Scientist: Two sequences to start from. The target, a DUF6497 family protein from Alloyangia pacifica, possibly just one domain of it: MTPGLATAQEESAVAVPSGMPVTFYEALAESATVQRFRFLAPQIGGAAPRSFDEVAADMQHLCDSFALPRVGQSGVIPELIVISFMAEPVDAGVMSPEIRQYFEAYSPRNGACVWEAF
The binder, a 120-residue nanobody that serves as the first baseline: EVQLVESGGGLVQAGGSLRLSCAASGFEAIDDLMTWYRQAPGKEREWVAAIRPDGSTRYADSVKGRFTISRDNSKNTVYLQMNSLKPEDTAVYYCNVVLLDLSNRLRKYWGQGTQVTVSS

Predicted complex (target, then binder):
């Protein structure tokens, strides 16, 4: 097996309403019906971390403008799209409880991400 | 293992109040979302209110101004204060948690539900 970090797609910083730096990290299938899009957002960590409330609109924006177009291209529409932020890179499946992460879940409906918690 | 136990349901007259509790045990999470749902007979289950560890909240339009969600992180307990109850609030109320566990995996758990009946 080839271990290592997933190669981050070399997209410029992804613009979000808060203006904080956000970088796309990877998309992964959490299950057959749940797609998760992981982003690096260093400002949710550190000494003066941004709160969830400060960045909630960013996650909505990323679902609508980044994730939804990409799941539509696959031809298989998931039941849920999950947007997650991590303060530092975290390998999938590795225990890293000290790294701040936030997530939000949306249902894709009529070309938009709808918050339902599910 | 995670367990969610709802309590506080019952029969109440329209205009009255009830406070539901959801005691959560056995979970450790990087982040979570605790949500109250309800399901009336013959209707689809719908979310009512949600709260995060930092206290930020969301409410369905049908309950704004009447219901208040809160949590006590030291007891891992979420509350739903329901005021100005109406017959249309009659439903089984379920506690739900979605969490990102310490191994960076998404998990979801449901409680067993508690009945709320609002008489006219």
């Amino acid at each position: 097996m080839t271990p290592g970090l997933a190669t981050a797609q070399e997209e410029s910083a992804v613009a979000v309403p808060s203006g904080m730096p956000v970088t796309f990290y990877e998309a992964l299938a959490e299950s057959a019906t749940v797609q998760r899009f992981r982003f690096l957002a260093p400002q949710i960590g550190g000494a003066a971390p941004r709160s969830f409330d400060e960045v909630a609109a960013d996650m909505q924006h990323l679902c609508d403008s980044f994730a939804l177009p990409r799941v539509g291209q696959s031809g298989v529409i998931p039941e849920l799209i999950v947007i997650s932020f991590m303060a530092e890179p975290v390998d999938a499946g590795v225990m890293s409880p000290e790294i701040r992460q936030y997530f939000e879940a949306y249902s894709p409906r009529n070309g938009a991400c709808v918050w339902e918690a599910f | 293992e995670v367990q969610l136990v709802e309590s506080g349901g019952g029969l109440v007259q329209a205009g009255g109040s009830l406070r539901l509790s959801c005691a959560a045990s056995g979970f450790e999470a990087i982040d979570d979302l605790m949500t109250w749902y309800r399901q009336a007979p013959g209707k689809e289950r719908e979310w009512v209110a949600a709260i995060r560890p930092d206290g930020s909240t969301r409410y369905a339009d049908s309950v704004k101004g009447r219901f208040t969600i809160s949590r006590d992180n030291s007891k891992n307990t979420v509350y739903l204060q329901m005021n100005s109850l109406k017959p249309e609030d009659t439903a089984v109320y379920y506690c739900n948690v979605v969490l990102l566990d310490l191994s960076n995996r998404l998990r979801k758990y449901w409680g067993q539900g508690t009945q709320v009946t609002v008489s006219s």
Both are numbered sequentially along the chain shown. Where do they meet?

Colleague: On a mixed surface. The target offers strands carrying E30, V34, R36, L80, V82, Q101, F103 and E104, a loop with M95 and P97, and helical residues F52, W115 and E116. So there are greasy patches with charges of both signs around them. In the starting model, the binder's CDR3 lies along the strands: L106 touches the target's E30, V82 and F103, N104 hydrogen-bonds to its R36, and L102 touches its M95. From CDR2, R52 and R58 both form salt bridges with the target's E104. CDR1 adds I30, D31 and L33. The structures are computed models, and every verdict on them is a prediction drawn from a score of the modeled interface, not a measurement.

Scientist: The first variant is L102T/K108Y, two substitutions toward the end of the binder, L102 in CDR3 and K108 close behind it. How does it do?

Colleague: It comes out far behind the baseline in the prediction, so the starting design stays. L102 had touched the target's M95 and K108 its F118. The model finds no trustworthy placement for the variant, so its new contacts can't be read. Threonine is smaller and more polar than leucine, which probably suits M95 less well, but the two changes are not separated.

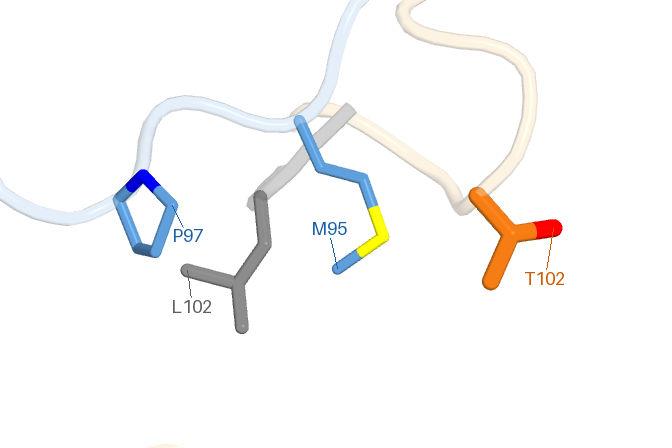
Close-up of L102T laid onto the earlier design's pose, with the old side chain gray, the new one orange and target residues M95 and P97 blue. Each close-up shows one of several predicted models, with close polar atoms joined by dashes; the discussion ignores those that don't recur across predictions.

Scientist: Next, T35V/R52G, one substitution in CDR1 and one in CDR2.

Colleague: Disfavored by the calculation, and not carried forward. In the baseline, R52 touches the target's F52, hydrogen-bonds to the backbone of its F103 and pairs with its E104. Glycine has no side chain to do any of that, a likely cost. T35 had only touched the target's A117. The variant's own pose is too uncertain to interpret.

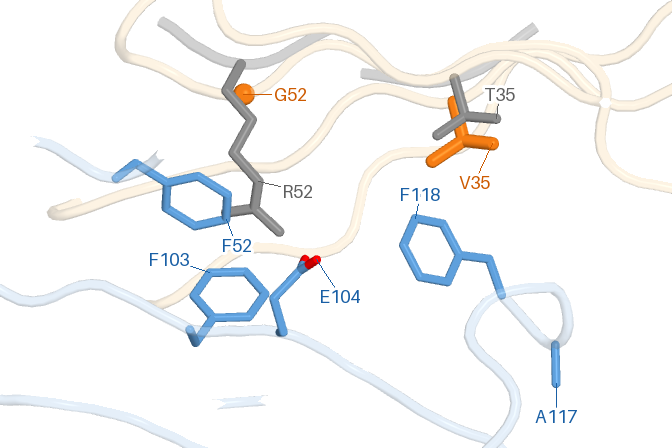
Close-up of T35V and R52G, with target residues F52, F103, E104, A117 and F118.

Scientist: And R58I/V98Y, in CDR2 and CDR3?

Colleague: Far behind in the prediction; the baseline holds. R58 pairs with the target's E104 and touches its W115, while V98 sits against its F103 and F118. Isoleucine can't form the salt bridge, which may hurt, and tyrosine is much bulkier than valine. With no reliable pose, neither can be singled out.

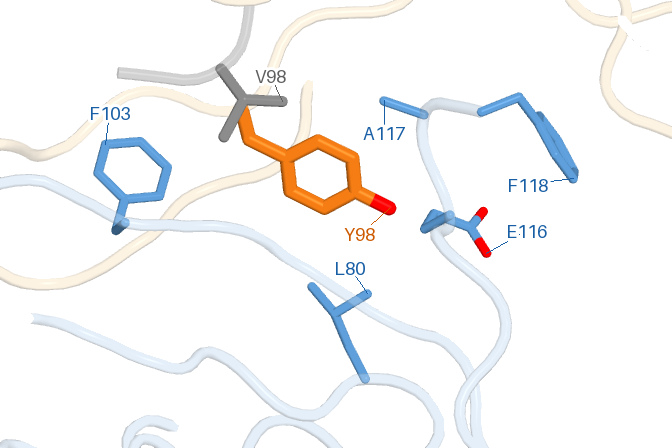
Close-up of V98Y, with target residues L80, F103, E116, A117 and F118.

Scientist: Then L102F/N104E, both in CDR3.

Colleague: This one comes out behind, although its contacts look richer. F102 reaches the target's P97 as well as M95. E104 of the binder keeps the backbone hydrogen bond to the target's R36 and adds salt bridges with R36 and R38 and a hydrogen bond to Q101. The contacts don't explain the verdict, and the pair doesn't show which substitution is at fault. The start remains the baseline.

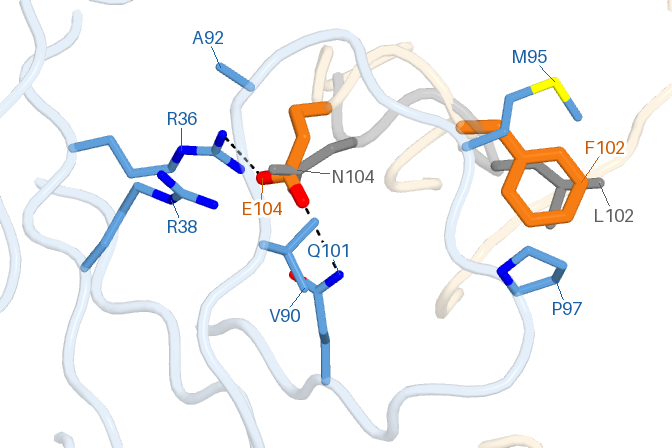
Close-up of L102F and N104E, with target residues R36, R38, V90, A92, M95, P97 and Q101.

Scientist: What about R58Q/L100Y, CDR2 and CDR3 again?

Colleague: Far behind, and dropped. L100 had been packed against the target's Q101 and F103, and R58 against its W115 with a salt bridge to E104. Glutamine is uncharged, so that salt bridge is no longer possible, a plausible part of the loss. The variant has no dependable pose, so what Y100 does is unknown.

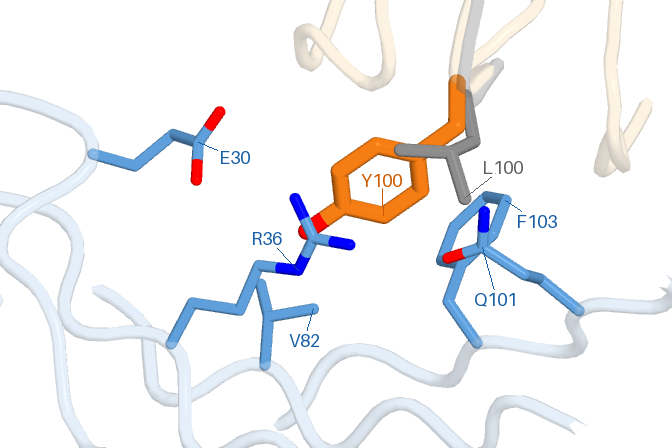
Close-up of L100Y laid onto the earlier design's pose, with target residues E30, R36, V82, Q101 and F103.

Scientist: Now a single substitution, L106F, in CDR3.

Colleague: It is strongly favored by the calculation and becomes the new baseline. L106 touched the target's E30, V82 and F103. F106 keeps those, keeps the backbone hydrogen bond to E30, and extends to V34 and L80. The larger aromatic ring probably covers more of this greasy strand surface. Elsewhere, L100 loses its contact with the target's Q101.

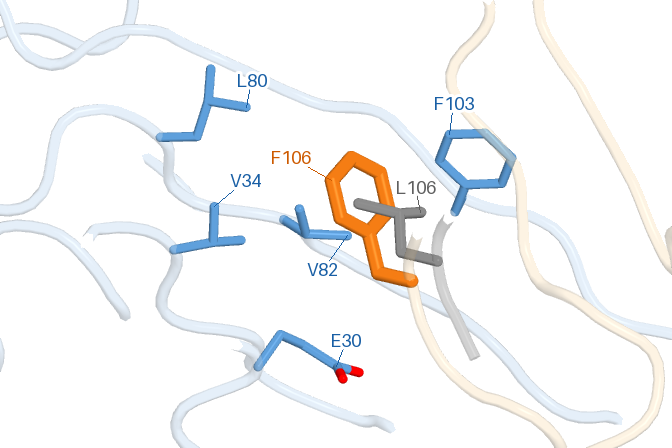
Close-up of L106F, with target residues E30, V34, L80, V82 and F103.

Scientist: On that baseline, R58K in CDR2, alone.

Colleague: No real difference in the prediction, so the baseline keeps R58. K58 still lies against the target's W115 but no longer forms the salt bridge with E104. Losing that pairing seems to cost little here, perhaps because the W115 contact survives.

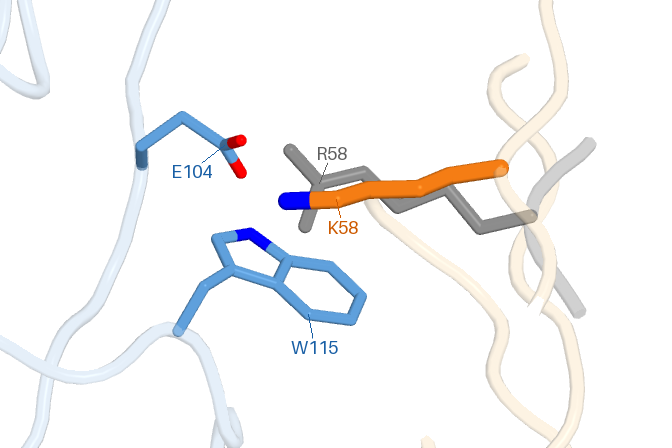
Close-up of R58K, with target residues E104 and W115.

Scientist: Three CDR3 substitutions together: L99I/L102V/F106Y.

Colleague: The calculation puts it far behind, and F106 stays. I99 remains marginal near the target's F103, as L99 was, and V102 still touches M95. The visible change is at 106, where tyrosine loses the backbone hydrogen bond to the target's E30 and the contacts with E30 and L80. Its added hydroxyl may sit poorly on a greasy surface, though the trio doesn't prove that.

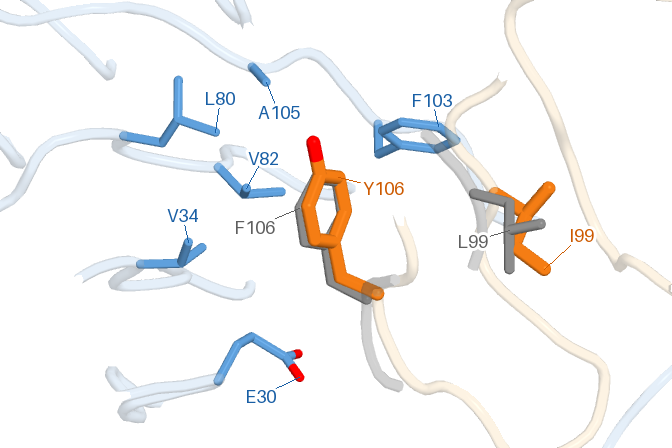
Close-up of L99I and F106Y, with target residues E30, V34, L80, V82, F103 and A105.

Scientist: And R52E/L100I/F106L, spanning CDR2 and CDR3?

Colleague: Behind the baseline, so none of the three is kept. E52 still touches the target's F52, but a negative charge now sits near the negative E104 where R52 had made a salt bridge. That repulsion is a likely contributor. L106 also loses the backbone hydrogen bond to E30 and touches only E30 and V82. I100 keeps the contacts of L100, with the target's R36 and F103.

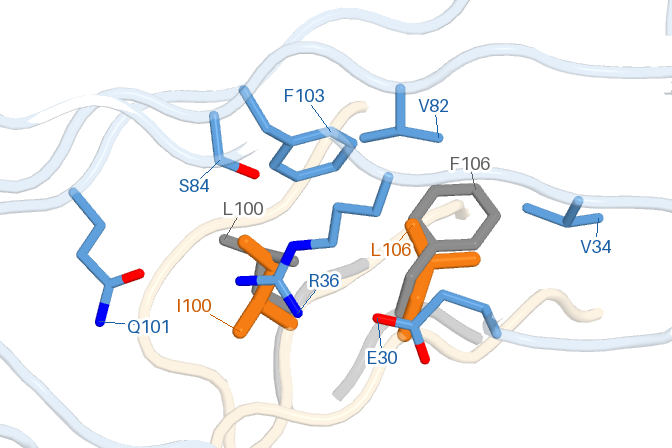
Close-up of L100I and F106L, with target residues E30, V34, R36, V82, S84, Q101 and F103.

Scientist: R58K returns in the next variant, paired with F106L.

Colleague: That pair lands far behind. K58 again keeps the target's W115 and gives up the salt bridge with E104. L106 gives up V34, L80 and the backbone hydrogen bond to E30. Since R58K alone made almost no difference, the smaller side chain at 106 is the likelier burden, unless the two interact. F106 and R58 both stay.

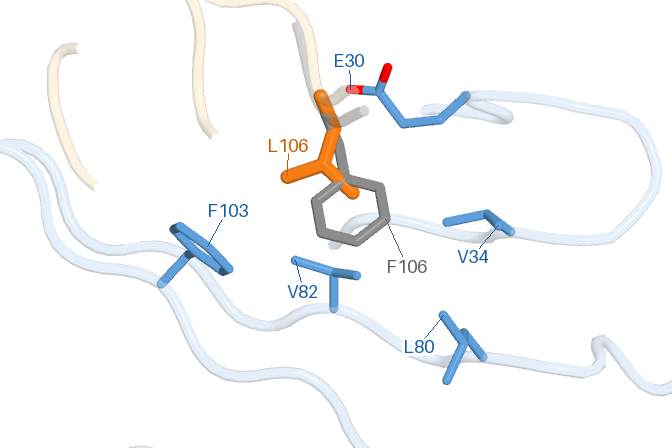
Close-up of F106L, with target residues E30, V34, L80, V82 and F103.

Scientist: What if 106 is isoleucine, with F106I as the only substitution?

Colleague: It comes out behind. I106 retains the backbone hydrogen bond to the target's E30 and the contacts with E30, V82 and F103, and gains R36, but loses V34 and L80. Isoleucine is greasy enough but smaller than phenylalanine, so it probably fills the surface less completely. The baseline is unchanged.

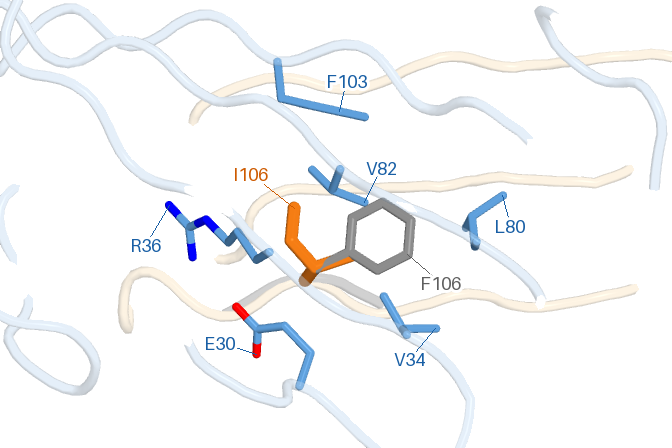
Close-up of F106I, with target residues E30, V34, R36, L80, V82 and F103.

Scientist: Next, R52N/N104S/R105G, one substitution in CDR2 and two in CDR3.

Colleague: Heavily disfavored by the calculation, and set aside. The baseline's R52 holds the target's F52, F103 backbone and E104; N104 hydrogen-bonds to R36 and touches A92; R105 is only marginally in contact. Asparagine at 52 is uncharged, so the salt bridge with E104 has to go, which probably matters. The new pose is unreliable, and the three effects can't be divided.

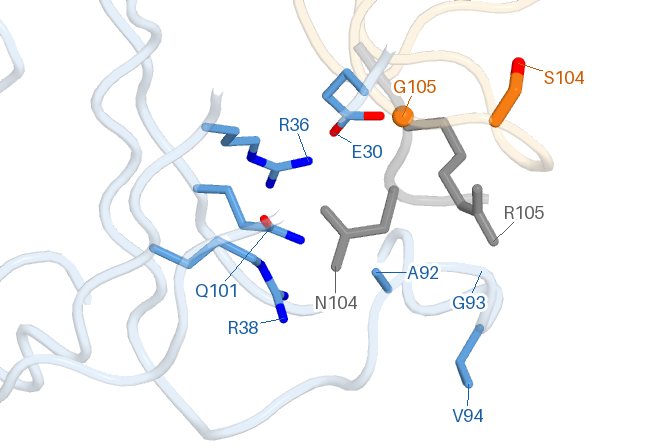
Close-up of N104S and R105G laid onto the earlier design's pose, with target residues E30, R36, R38, A92, G93, V94 and Q101.

Scientist: D31V/S56G/R58I, then: one in CDR1, two in CDR2.

Colleague: Far behind again, with no change of baseline. V31 touches the target's Q101 and F103, where D31 touched F103 alone. G56 makes no steady contact, and S56 made only a faint one with the target's D53. I58 keeps W115 but can't pair with E104, and A50 of the binder loses W115. The lost charge may contribute, but the trio leaves the cause open.

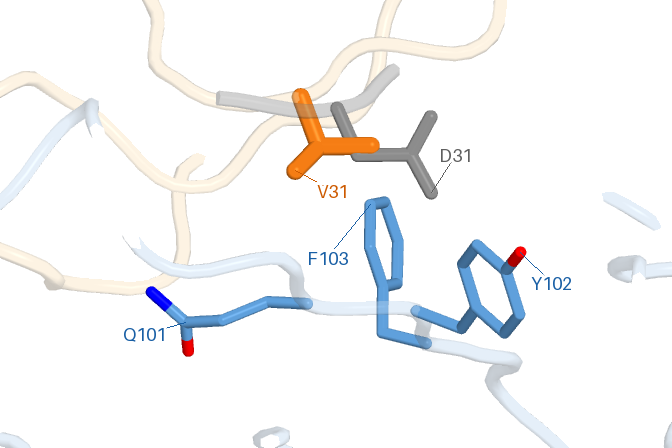
Close-up of D31V, with target residues Q101, Y102 and F103.

Scientist: Another trio: D54H in CDR2, V98A in CDR3 and K108R just after it.

Colleague: This variant comes out ahead, and all three substitutions go into the baseline. D54 had no steady contact, while H54 rests on the target's F52, perhaps helped by its aromatic ring. A98 still touches F103 despite being smaller. R108 contacts the target's L80 where K108 had contacted F118. D31 also gains a hydrogen bond to the F103 backbone. Which substitution earns the gain is unknown.

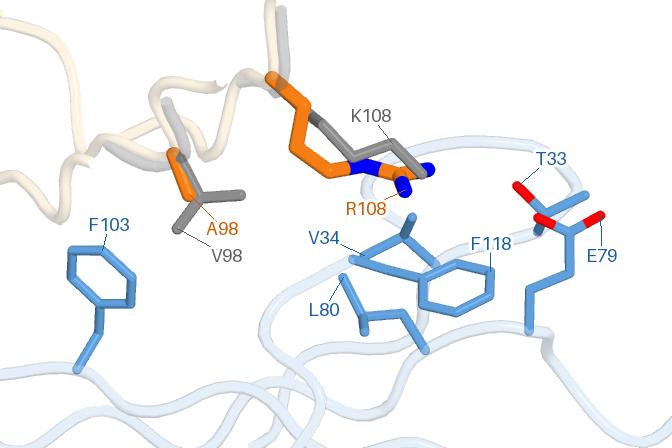
Close-up of V98A and K108R, with target residues T33, V34, E79, L80, F103 and F118.

Scientist: Back to CDR2, with R52M alone.

Colleague: Behind the baseline, so R52 remains. M52 still touches the target's F52 and adds W115, but the hydrogen bond to the F103 backbone and the salt bridge with E104 are gone. Methionine is uncharged, and its extra greasy contact apparently doesn't make up for that.

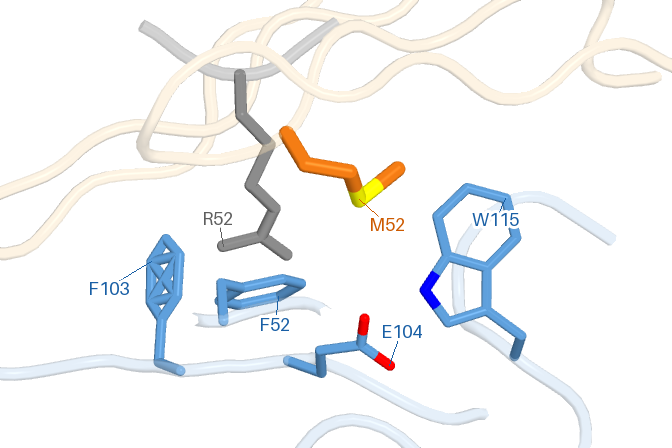
Close-up of R52M, with target residues F52, F103, E104 and W115.

Scientist: P53G/L102F now, in CDR2 and CDR3.

Colleague: Favored by the calculation, and both substitutions are carried forward. Neither P53 nor G53 has a steady contact. F102 adds the target's P97 to M95, and its backbone hydrogen-bonds to the backbone of S96. The larger aromatic side chain probably suits this loop. Still, the gain belongs to the pair, and R58 loses its salt bridge with E104 along the way.

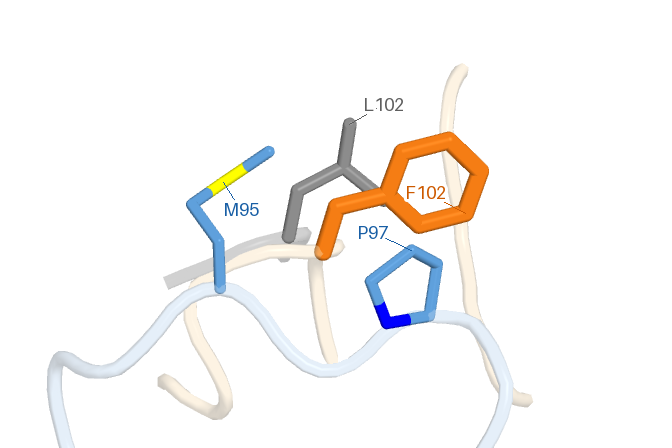
Close-up of L102F, with target residues M95 and P97.

Scientist: Position 52 once more: R52I by itself.

Colleague: It also falls behind. I52 keeps the target's F52 but drops the F103 backbone hydrogen bond and the E104 salt bridge. As with methionine, a greasy side chain can't replace arginine's charge. The baseline stands.

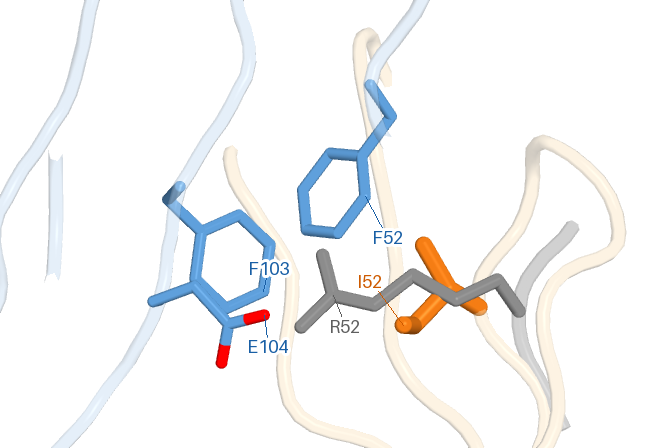
Close-up of R52I, with target residues F52, F103 and E104.

Scientist: And L100E, a single substitution in CDR3?

Colleague: Far behind, despite a new salt bridge between E100 and the target's R36. E100 keeps F103 but loses Q101, and D31 loses its contact with Y102 and its hydrogen bond to the F103 backbone. Placing a charge where leucine met a greasy side chain is probably unfavorable. L100 is retained.

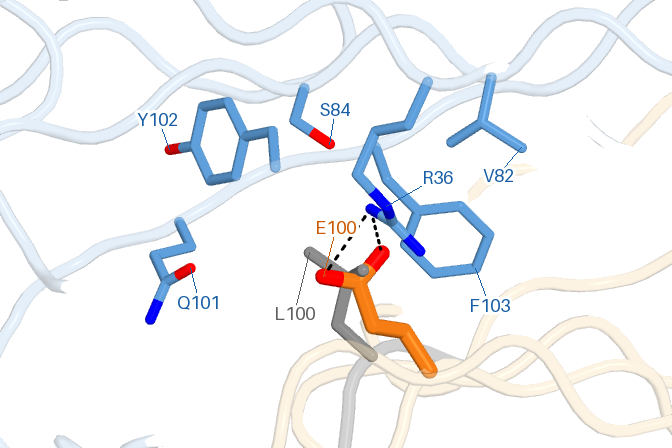
Close-up of L100E, with target residues R36, V82, S84, Q101, Y102 and F103.

Scientist: What does F106P do, again in CDR3?

Colleague: It drops far behind, and the whole pose shifts. P106 touches only the target's F118, losing the backbone hydrogen bond to E30 and the contacts with E30, V34, L80, V82 and F103. Proline lacks both the aromatic ring and the backbone NH of phenylalanine, which likely makes it a poor substitute. F106 stays.

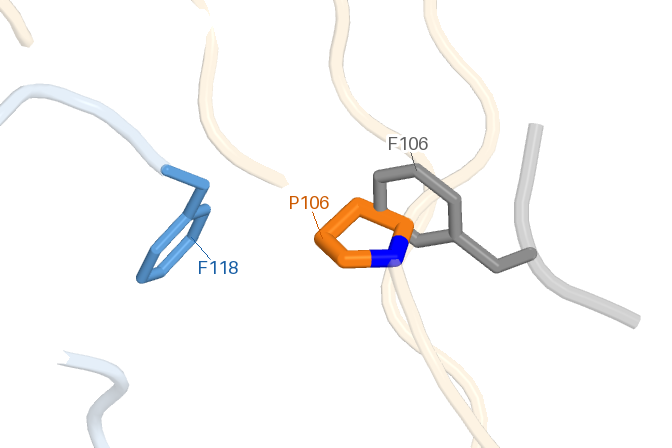
Close-up of F106P, with the old binder laid onto the new pose and target residue F118.

Scientist: Which design is the overall best, then?

Colleague: The baseline set by P53G/L102F. It carries P53G, D54H, V98A, L102F, L106F and K108R, and comes out far ahead of the start in the prediction: EVQLVESGGGLVQAGGSLRLSCAASGFEAIDDLMTWYRQAPGKEREWVAAIRGHGSTRYADSVKGRFTISRDNSKNTVYLQMNSLKPEDTAVYYCNVALLDFSNRFRRYWGQGTQVTVSS

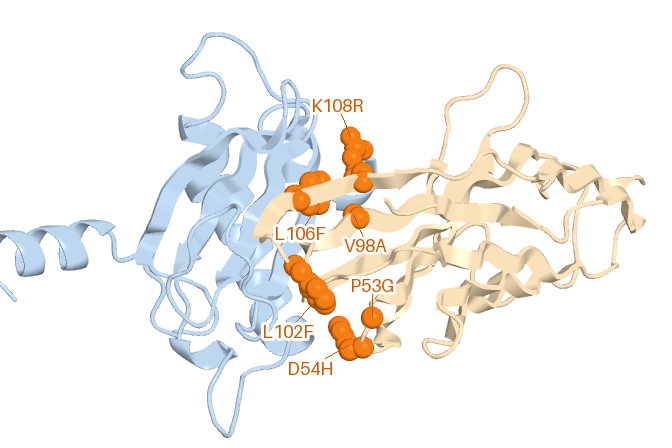
The whole final complex, target pale blue and binder pale orange, with the side chains that differ from the start as orange spheres.

Scientist: What does this target want from a binder?

Colleague: Above all, the predictions favor phenylalanine at 106, lying across the target's E30, V34, L80, V82 and F103. Isoleucine alone is weaker there by the calculation and proline much weaker; leucine and tyrosine also trail, tyrosine only in company. The next need is arginine at 52, reaching the target's F52, E104 and the F103 backbone. Methionine and isoleucine each fall behind on their own, and glycine, glutamate and asparagine do so in combinations.

Scientist: And the rest of the interface?

Colleague: Position 100 favors a greasy side chain against the target's F103: glutamate alone does badly, and tyrosine does too, though only within a pair. At 102, phenylalanine looks suited to M95 and P97, but it trails beside N104E and leads beside P53G, so the support is conditional. N104 is worth keeping for its hydrogen bonds around R36; its replacements were never tested alone. At 58, lysine does about as well as arginine, while isoleucine and glutamine appear only in losing combinations. The gains that came with H54, A98 and R108 are shared and can't be assigned.

Scientist: What should be avoided?

Colleague: A negative charge facing the target's E104, a charge in place of L100, and proline or a smaller side chain at 106. It also pays not to judge by contacts alone: N104E and L100E both gain salt bridges in variants that the calculation still disfavors.